# Replacements in a nanobody against a plant dynamin-type G domain

The target was a dynamin-type G domain-containing protein from flowering plants (Mesangiospermae), and the sequence used may represent just one of its domains. The site considered here spanned several strands and the helices and loops around them, with a mixture of polar and hydrophobic side chains.

Target sequence: MENLISLVNKLQRACTALGDHGEESALPTLWDSLPSIAVVGGQSSGKSSVLESVVGKDFLPRGSGIVTRRPLVLQLHRIDGDREYAEFMHVPRKRFTDFAMVRKEIADETDRQTGHGKGISSVPIHLSIFSPNVVNLTLIDLPGLTKVAVEGQPESIVQEIENMVRAFIEKPNCIILAVSPANQDLATSDAIKISREVDPKGERTFGVLTKIDLMDKGTDAVDVSSTIKC

Starting nanobody (VHH): QWQLVESGGGLVQAGGSLRLSCTASGFTVSDGTMGWYRQTAGNEREWVALISSRGGTGYADSVKGRFTISRDNAKNTVYLQMNSLKPEDTAVYYCTAFVQSPETGRYETYWGQGTPVTVSS

Every structure and binding outcome below was computed, and none was measured experimentally. Residues are numbered sequentially along each chain, without an antibody numbering scheme. Each trial was made on the best design so far, called the incumbent.

## Trial 1: F98E

Phe98, in the binder's CDR3, was replaced with glutamate. The starting design had no reliable placement on the target, so the phenylalanine's partners were unknown. The variant came out behind in the prediction and was dropped. It could not be placed reliably either, so no contact explained the cost of exchanging an aromatic ring for a charge.

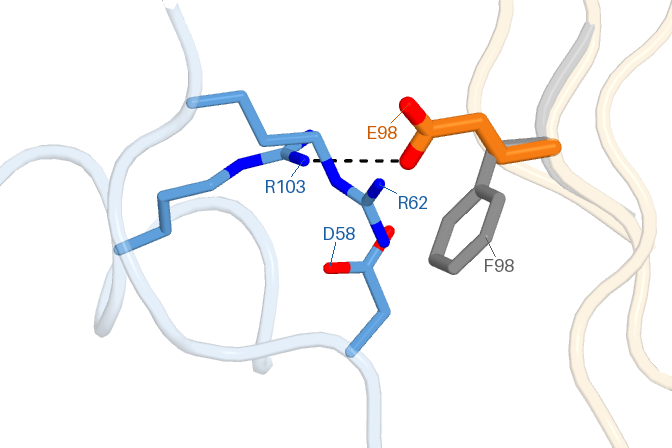
F98E, with the old binder laid onto the new pose, showing the old side chain in gray, the new one in orange and target Asp58, Arg62 and Arg103 in blue. The close-ups each come from a single predicted structure, whose polar contacts are dashed; only those that persist from model to model count as bonds in the text.

## Trial 2: R54L

Arg54 in the binder's CDR2, likewise without assignable contacts, became leucine. Predicted affinity was far higher, and this variant became the incumbent. The nanobody now adopted a credible pose, with Leu54 resting against target Ser122, Met164 and Ala167. Methionine and alanine offer a nonpolar surface, which probably suited a compact hydrocarbon side chain much better than a long, charged one.

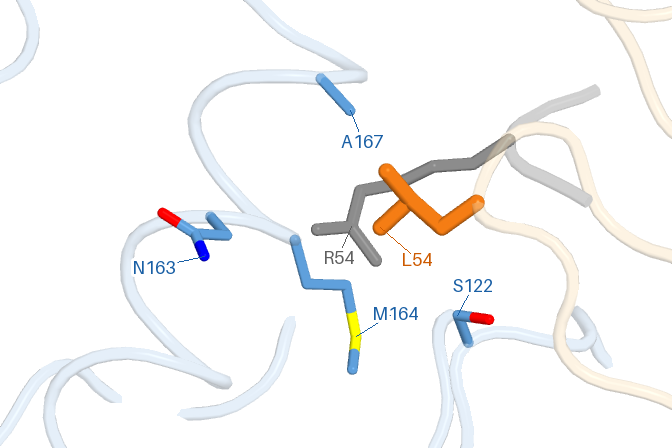
R54L with target Ser122, Asn163, Met164 and Ala167.

## Trial 3: F98I and E103Y

Two CDR3 residues changed together: Phe98, which lay against target Met89 and His126, became isoleucine, and Glu103, which grazed target Asn173, became tyrosine. The pair was predicted to be damaging and was not kept. Ile98 and Tyr103 had the same partners as their predecessors, so the contacts neither explained the loss nor assigned it to either replacement.

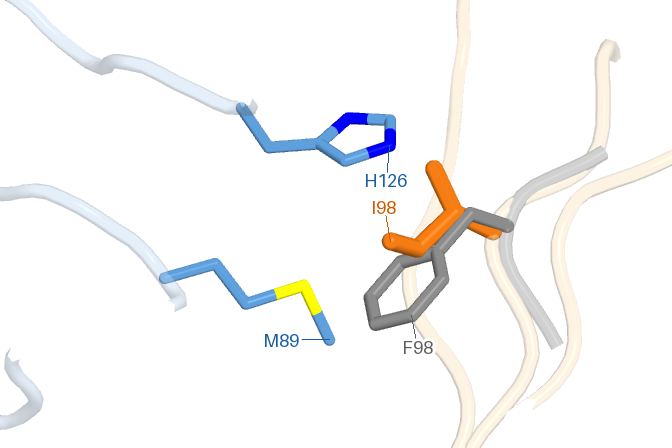
F98I with target Met89 and His126.

## Trial 4: E103Y

Here the binder's Glu103, in marginal contact with target Asn173, became tyrosine on its own. Predicted affinity was about the same, and the incumbent stayed. Tyr103 found no lasting partner on the target. This suggested that the loss in trial 3 had involved Ile98, alone or in combination with the tyrosine.

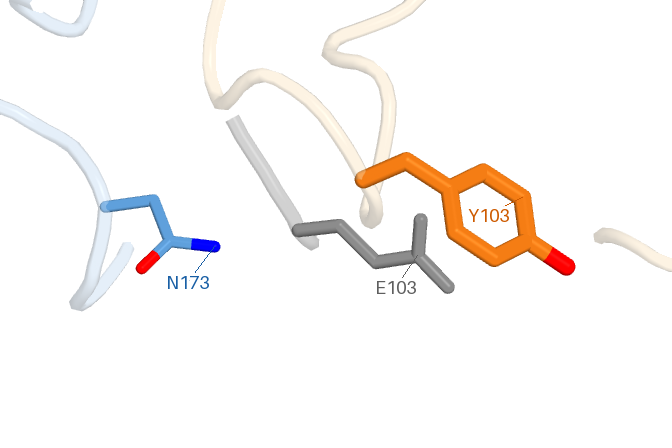
E103Y with target Asn173.

## Trial 5: V99L and E103Y

The binder's Val99, which had no consistent target contact, became leucine, while Glu103, at the edge of target Asn173, again became tyrosine. This combination came out ahead in the prediction, and both replacements joined Leu54 in the incumbent.

Leu99 made no consistent contact either, and Tyr103 only brushed Asn173. Since the variant differed from that of trial 4 only at position 99, leucine was the likely source of the gain, at least alongside Tyr103. It may have influenced the shape of CDR3, but the contacts offered no explanation.

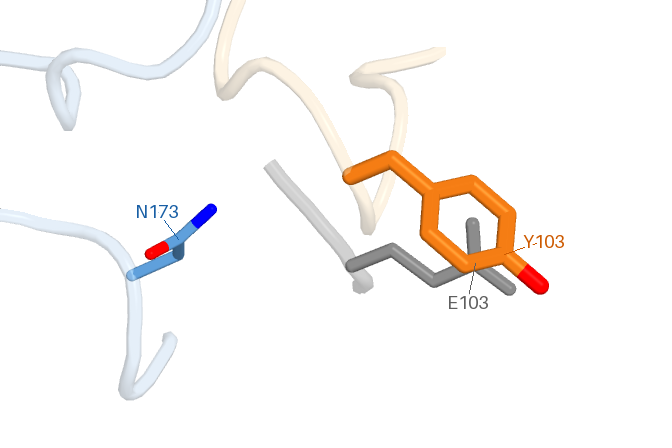
E103Y beside target Asn173.

## Trial 6: F98L and Y103R

Leucine replaced the binder's Phe98, which sat against target Met89 and His126, and arginine replaced Tyr103, which skimmed target Asn173. The pair was predicted to be tolerated, without a gain, and was not adopted. Leu98 retained both partners, while Arg103 had no stable contact. An aromatic ring appeared dispensable at both positions.

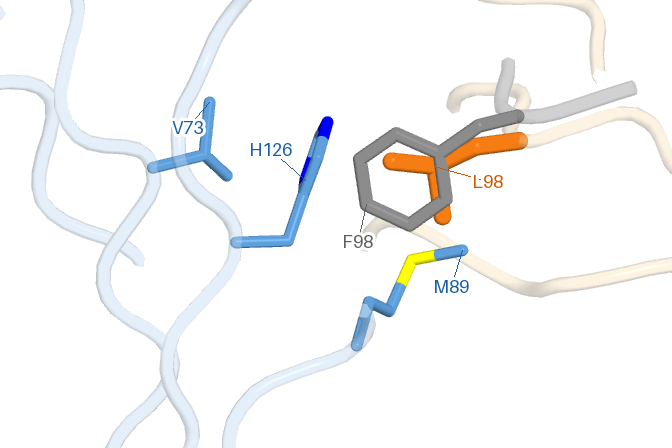
F98L with target Val73, Met89 and His126.

## Trial 7: P102R

Pro102 in CDR3, whose backbone formed a hydrogen bond with target Asn173, became arginine. The prediction was essentially level, leaving the incumbent in place. Arg102 kept only a glancing contact with Asn173, so the hydrogen bond probably contributed little, or its loss was offset.

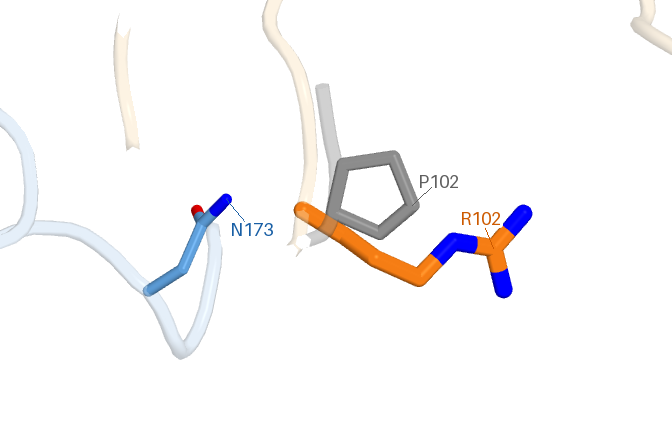
P102R with target Asn173.

## Trial 8: L54H

The binder's Leu54, nestled against target Ser122, Met164 and Ala167, was changed to histidine. Predicted affinity was far lower, so leucine stayed. His54 still met Ser122 and Ala167 and reached target Phe168, but it lost Met164. A flat, polar ring probably matched this nonpolar patch poorly, consistent with leucine's earlier advantage over arginine.

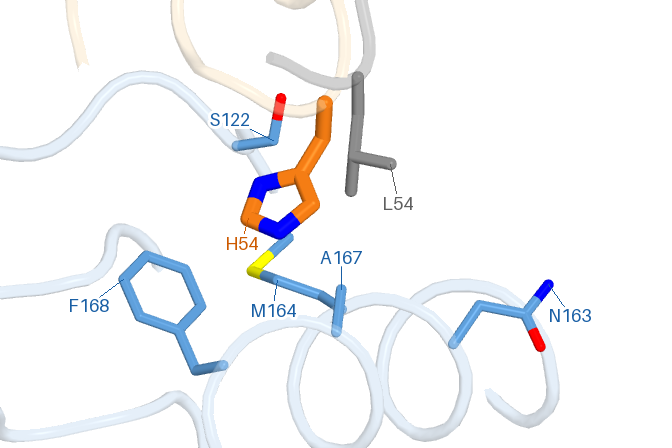
L54H with target Ser122, Asn163, Met164, Ala167 and Phe168.

## Trial 9: S52N and T104E

Ser52 in CDR2 became asparagine, and Thr104 in CDR3 became glutamate. The serine had hydrogen-bonded to target Ser122 and fitted against both it and Val123, whereas the threonine had lightly touched target Ser33 and Leu34. The variant fell far behind in the prediction and was discarded. It had no dependable pose. Disturbing the close fit of Ser52 was a plausible cause, although the two replacements could not be separated.

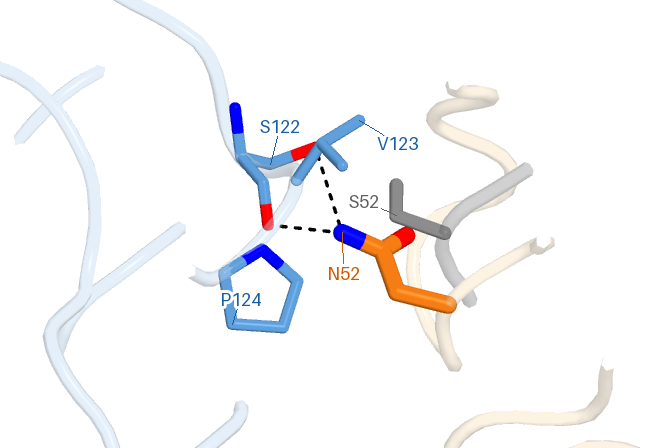
S52N with target Ser122, Val123 and Pro124.

## Trial 10: L54I and G56L

Both replacements lay in CDR2. Leu54, which contacted target Ser122, Met164 and Ala167, became isoleucine, and Gly56, whose backbone hydrogen-bonded to Ser122, became leucine. Together they were predicted to be severely damaging, and neither was kept.

The binder could no longer be placed with confidence. Isoleucine branches closer to the backbone than leucine, and glycine allows turns that other residues strain to make, so either change could have disrupted the loop.

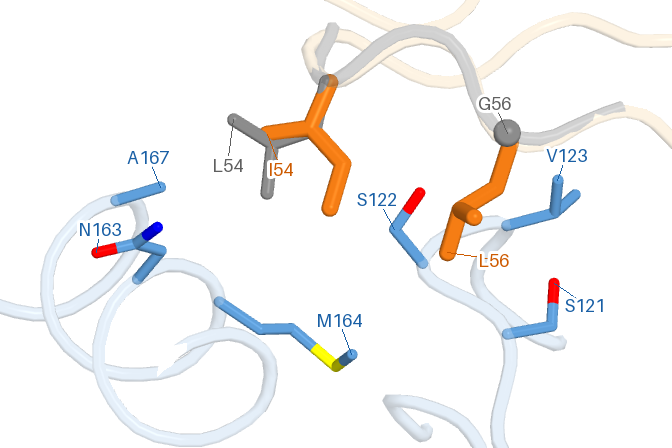
L54I and G56L, with the variant laid onto the earlier design's pose, near target Ser122, Val123, Met164 and Ala167.

## Trial 11: S52E and Y107F

The binder's Ser52, the partner of target Ser122 and Val123, became glutamate, and Tyr107 in CDR3 became phenylalanine. The tyrosine had lain across target Val73, Thr138 and Ile140, with its backbone hydrogen-bonded to target Gln75. Predicted affinity dropped sharply, and the incumbent stood.

No trustworthy pose remained. Phenylalanine removes only a hydroxyl, while glutamate adds bulk and charge, which made position 52 the likelier cause without clearing Y107F.

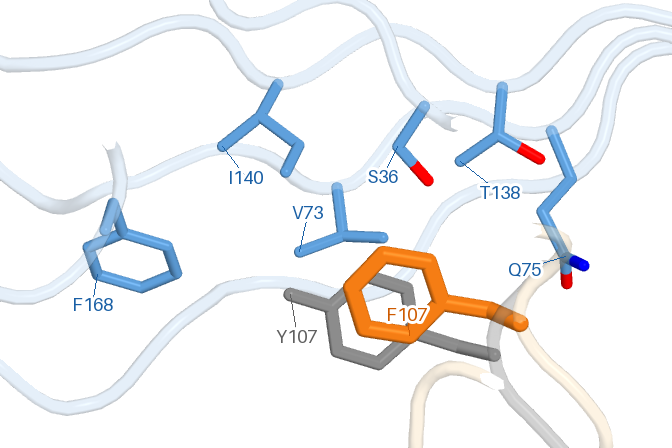
Y107F with target Val73, Gln75, Thr138 and Ile140.

## Trial 12: Y107W

Tryptophan replaced the binder's Tyr107, which covered target Val73, Thr138 and Ile140 and bonded through its backbone to Gln75. This variant came out behind in the prediction and was set aside. Trp107 kept the packing partners and added target Phe168, but the hydrogen bond disappeared. The larger ring may have shifted the backbone, costing more than the added contact returned.

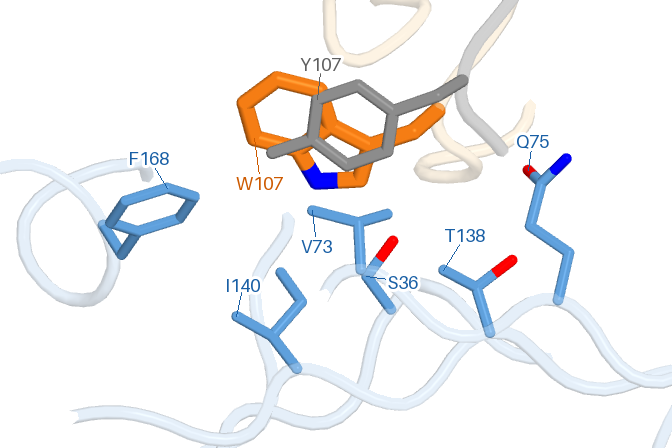
Y107W with target Val73, Gln75, Thr138, Ile140 and Phe168.

## Trial 13: T57V

Thr57 in CDR2, which just reached target Val123, became the similarly shaped but nonpolar valine. The replacement was predicted to be neutral and was not carried forward. Val57 touched Val123 just as lightly, suggesting that the hydroxyl mattered little. Elsewhere, the backbone hydrogen bond between binder Pro102 and target Asn173 was lost, again without evident cost.

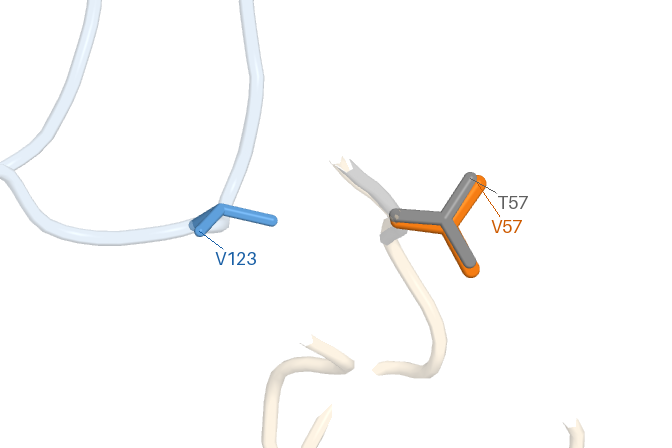
T57V with target Val123.

## Trial 14: F98L

The binder's Phe98, in contact with target Met89 and His126, became leucine with no accompanying change. Predicted affinity hardly moved, and the incumbent remained.

Leu98 held the same partners. In addition, the backbone of binder Gly105 hydrogen-bonded to target Thr138, and binder Arg106 leaned on target Gln75 and bonded to the backbone of target Leu137. These extra contacts did not translate into a better prediction.

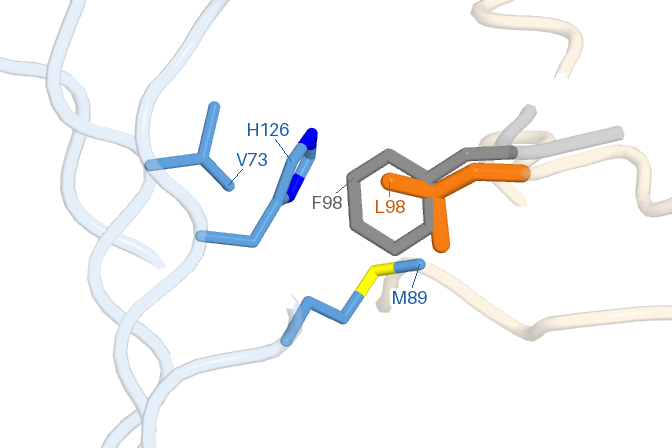
F98L beside target Val73, Met89 and His126.

## Trial 15: F98I

The binder's Phe98, still against target Met89 and His126, was replaced with isoleucine, now in the presence of Leu99 and Tyr103. The change was predicted to be advantageous and entered the incumbent. Ile98 kept both partners, while binder Tyr107 gained contact with His126 and binder Thr109 with Met89. The smaller, branched side chain may have let these neighbors settle closer.

The variant in trial 3 had also carried Ile98 and Tyr103, and differed from this one only in having Val99. The effect of isoleucine therefore seemed to depend on the adjacent residue.

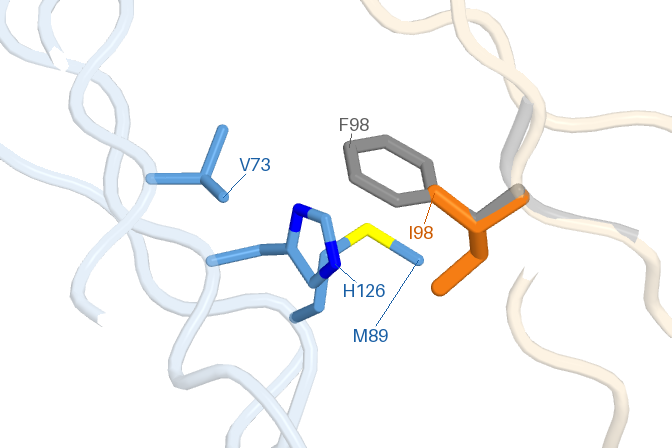
F98I with target Val73, Met89 and His126.

## Trial 16: S52D

Aspartate replaced the binder's Ser52, which hydrogen-bonded to target Ser122 and sat close against it and Val123. Predicted affinity was much lower, and serine was retained. The variant had no well-defined pose, and this time position 52 alone was responsible. Variants with asparagine or glutamate here had fared similarly, albeit with second replacements. Since asparagine is neutral, size or hydrogen-bond geometry was a better common explanation than charge.

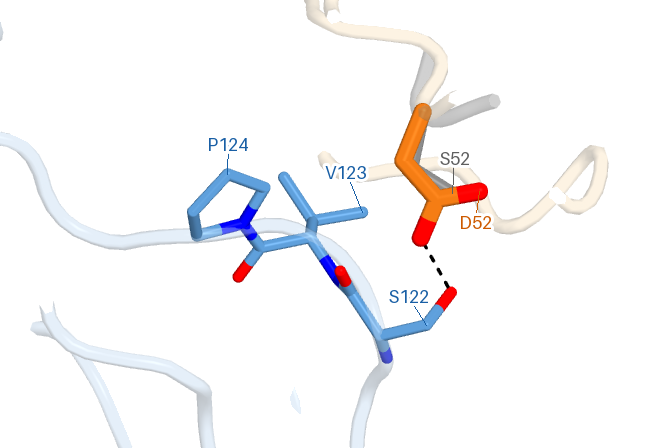
S52D with target Ser122, Val123 and Pro124.

## Trial 17: T104R

The binder's Thr104, in faint contact with the target stretch from Asp32 to Pro35, became arginine. The replacement was predicted to be tolerated but did not displace the incumbent. The backbone of Arg104 hydrogen-bonded to target Asn173, and binder Gly105 formed a backbone-to-backbone bond with target Leu34. As before, hydrogen bonds around this part of CDR3 seemed to make little net difference.

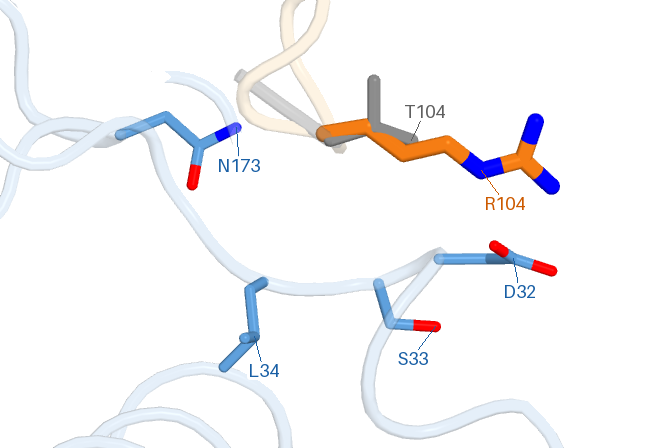
T104R with target Asp32, Ser33, Leu34 and Asn173.

## The best design and what the target favored

The best design in the series was that of trial 15, carrying R54L, F98I, V99L and E103Y. It came out far ahead of the start in the prediction, with a confidently modelled interface.

Final sequence: QWQLVESGGGLVQAGGSLRLSCTASGFTVSDGTMGWYRQTAGNEREWVALISSLGGTGYADSVKGRFTISRDNAKNTVYLQMNSLKPEDTAVYYCTAILQSPYTGRYETYWGQGTPVTVSS

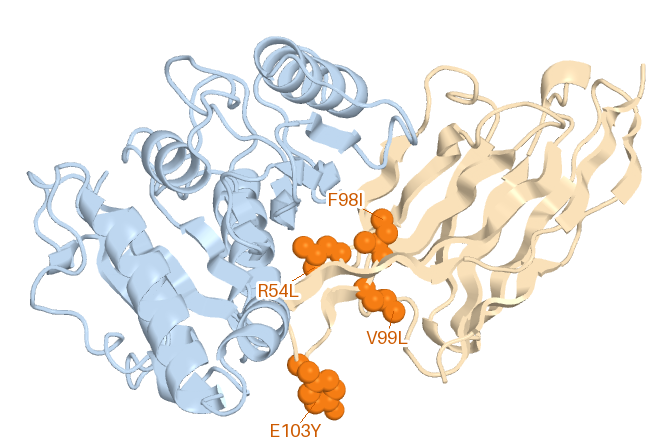
The whole final complex, with the target in pale blue, the binder in pale orange and the side chains that differ from the start as orange spheres.

Several untested binder positions also contributed contacts. Tyr37 met target Met89 and Pro92, Glu44 met Arg93, Trp47 met His90, and Leu50 met Val123. Binder Tyr59, Lys64, Gln100 and Arg106 hydrogen-bonded to target Gln113, Arg112, Ser36 and His77, respectively.

Among the tested positions, the predictions were most demanding in CDR2. They favored leucine at 54 against target Met164 and Ala167, and a small serine at 52 to bond with target Ser122. They argued against arginine or histidine at 54, aspartate and probably other larger residues at 52, and the pairing of Ile54 with Leu56, which left glycine the safer choice at 56.

In CDR3, the predictions favored isoleucine at 98 against target Met89 and His126, provided leucine occupied 99. At 107 they preferred tyrosine to the bulkier tryptophan for covering target Val73 and Thr138 while keeping the backbone bond to Gln75. Binder positions 57 and 102 to 104 were more forgiving, although neither valine at the former nor arginine at the latter brought a predicted gain.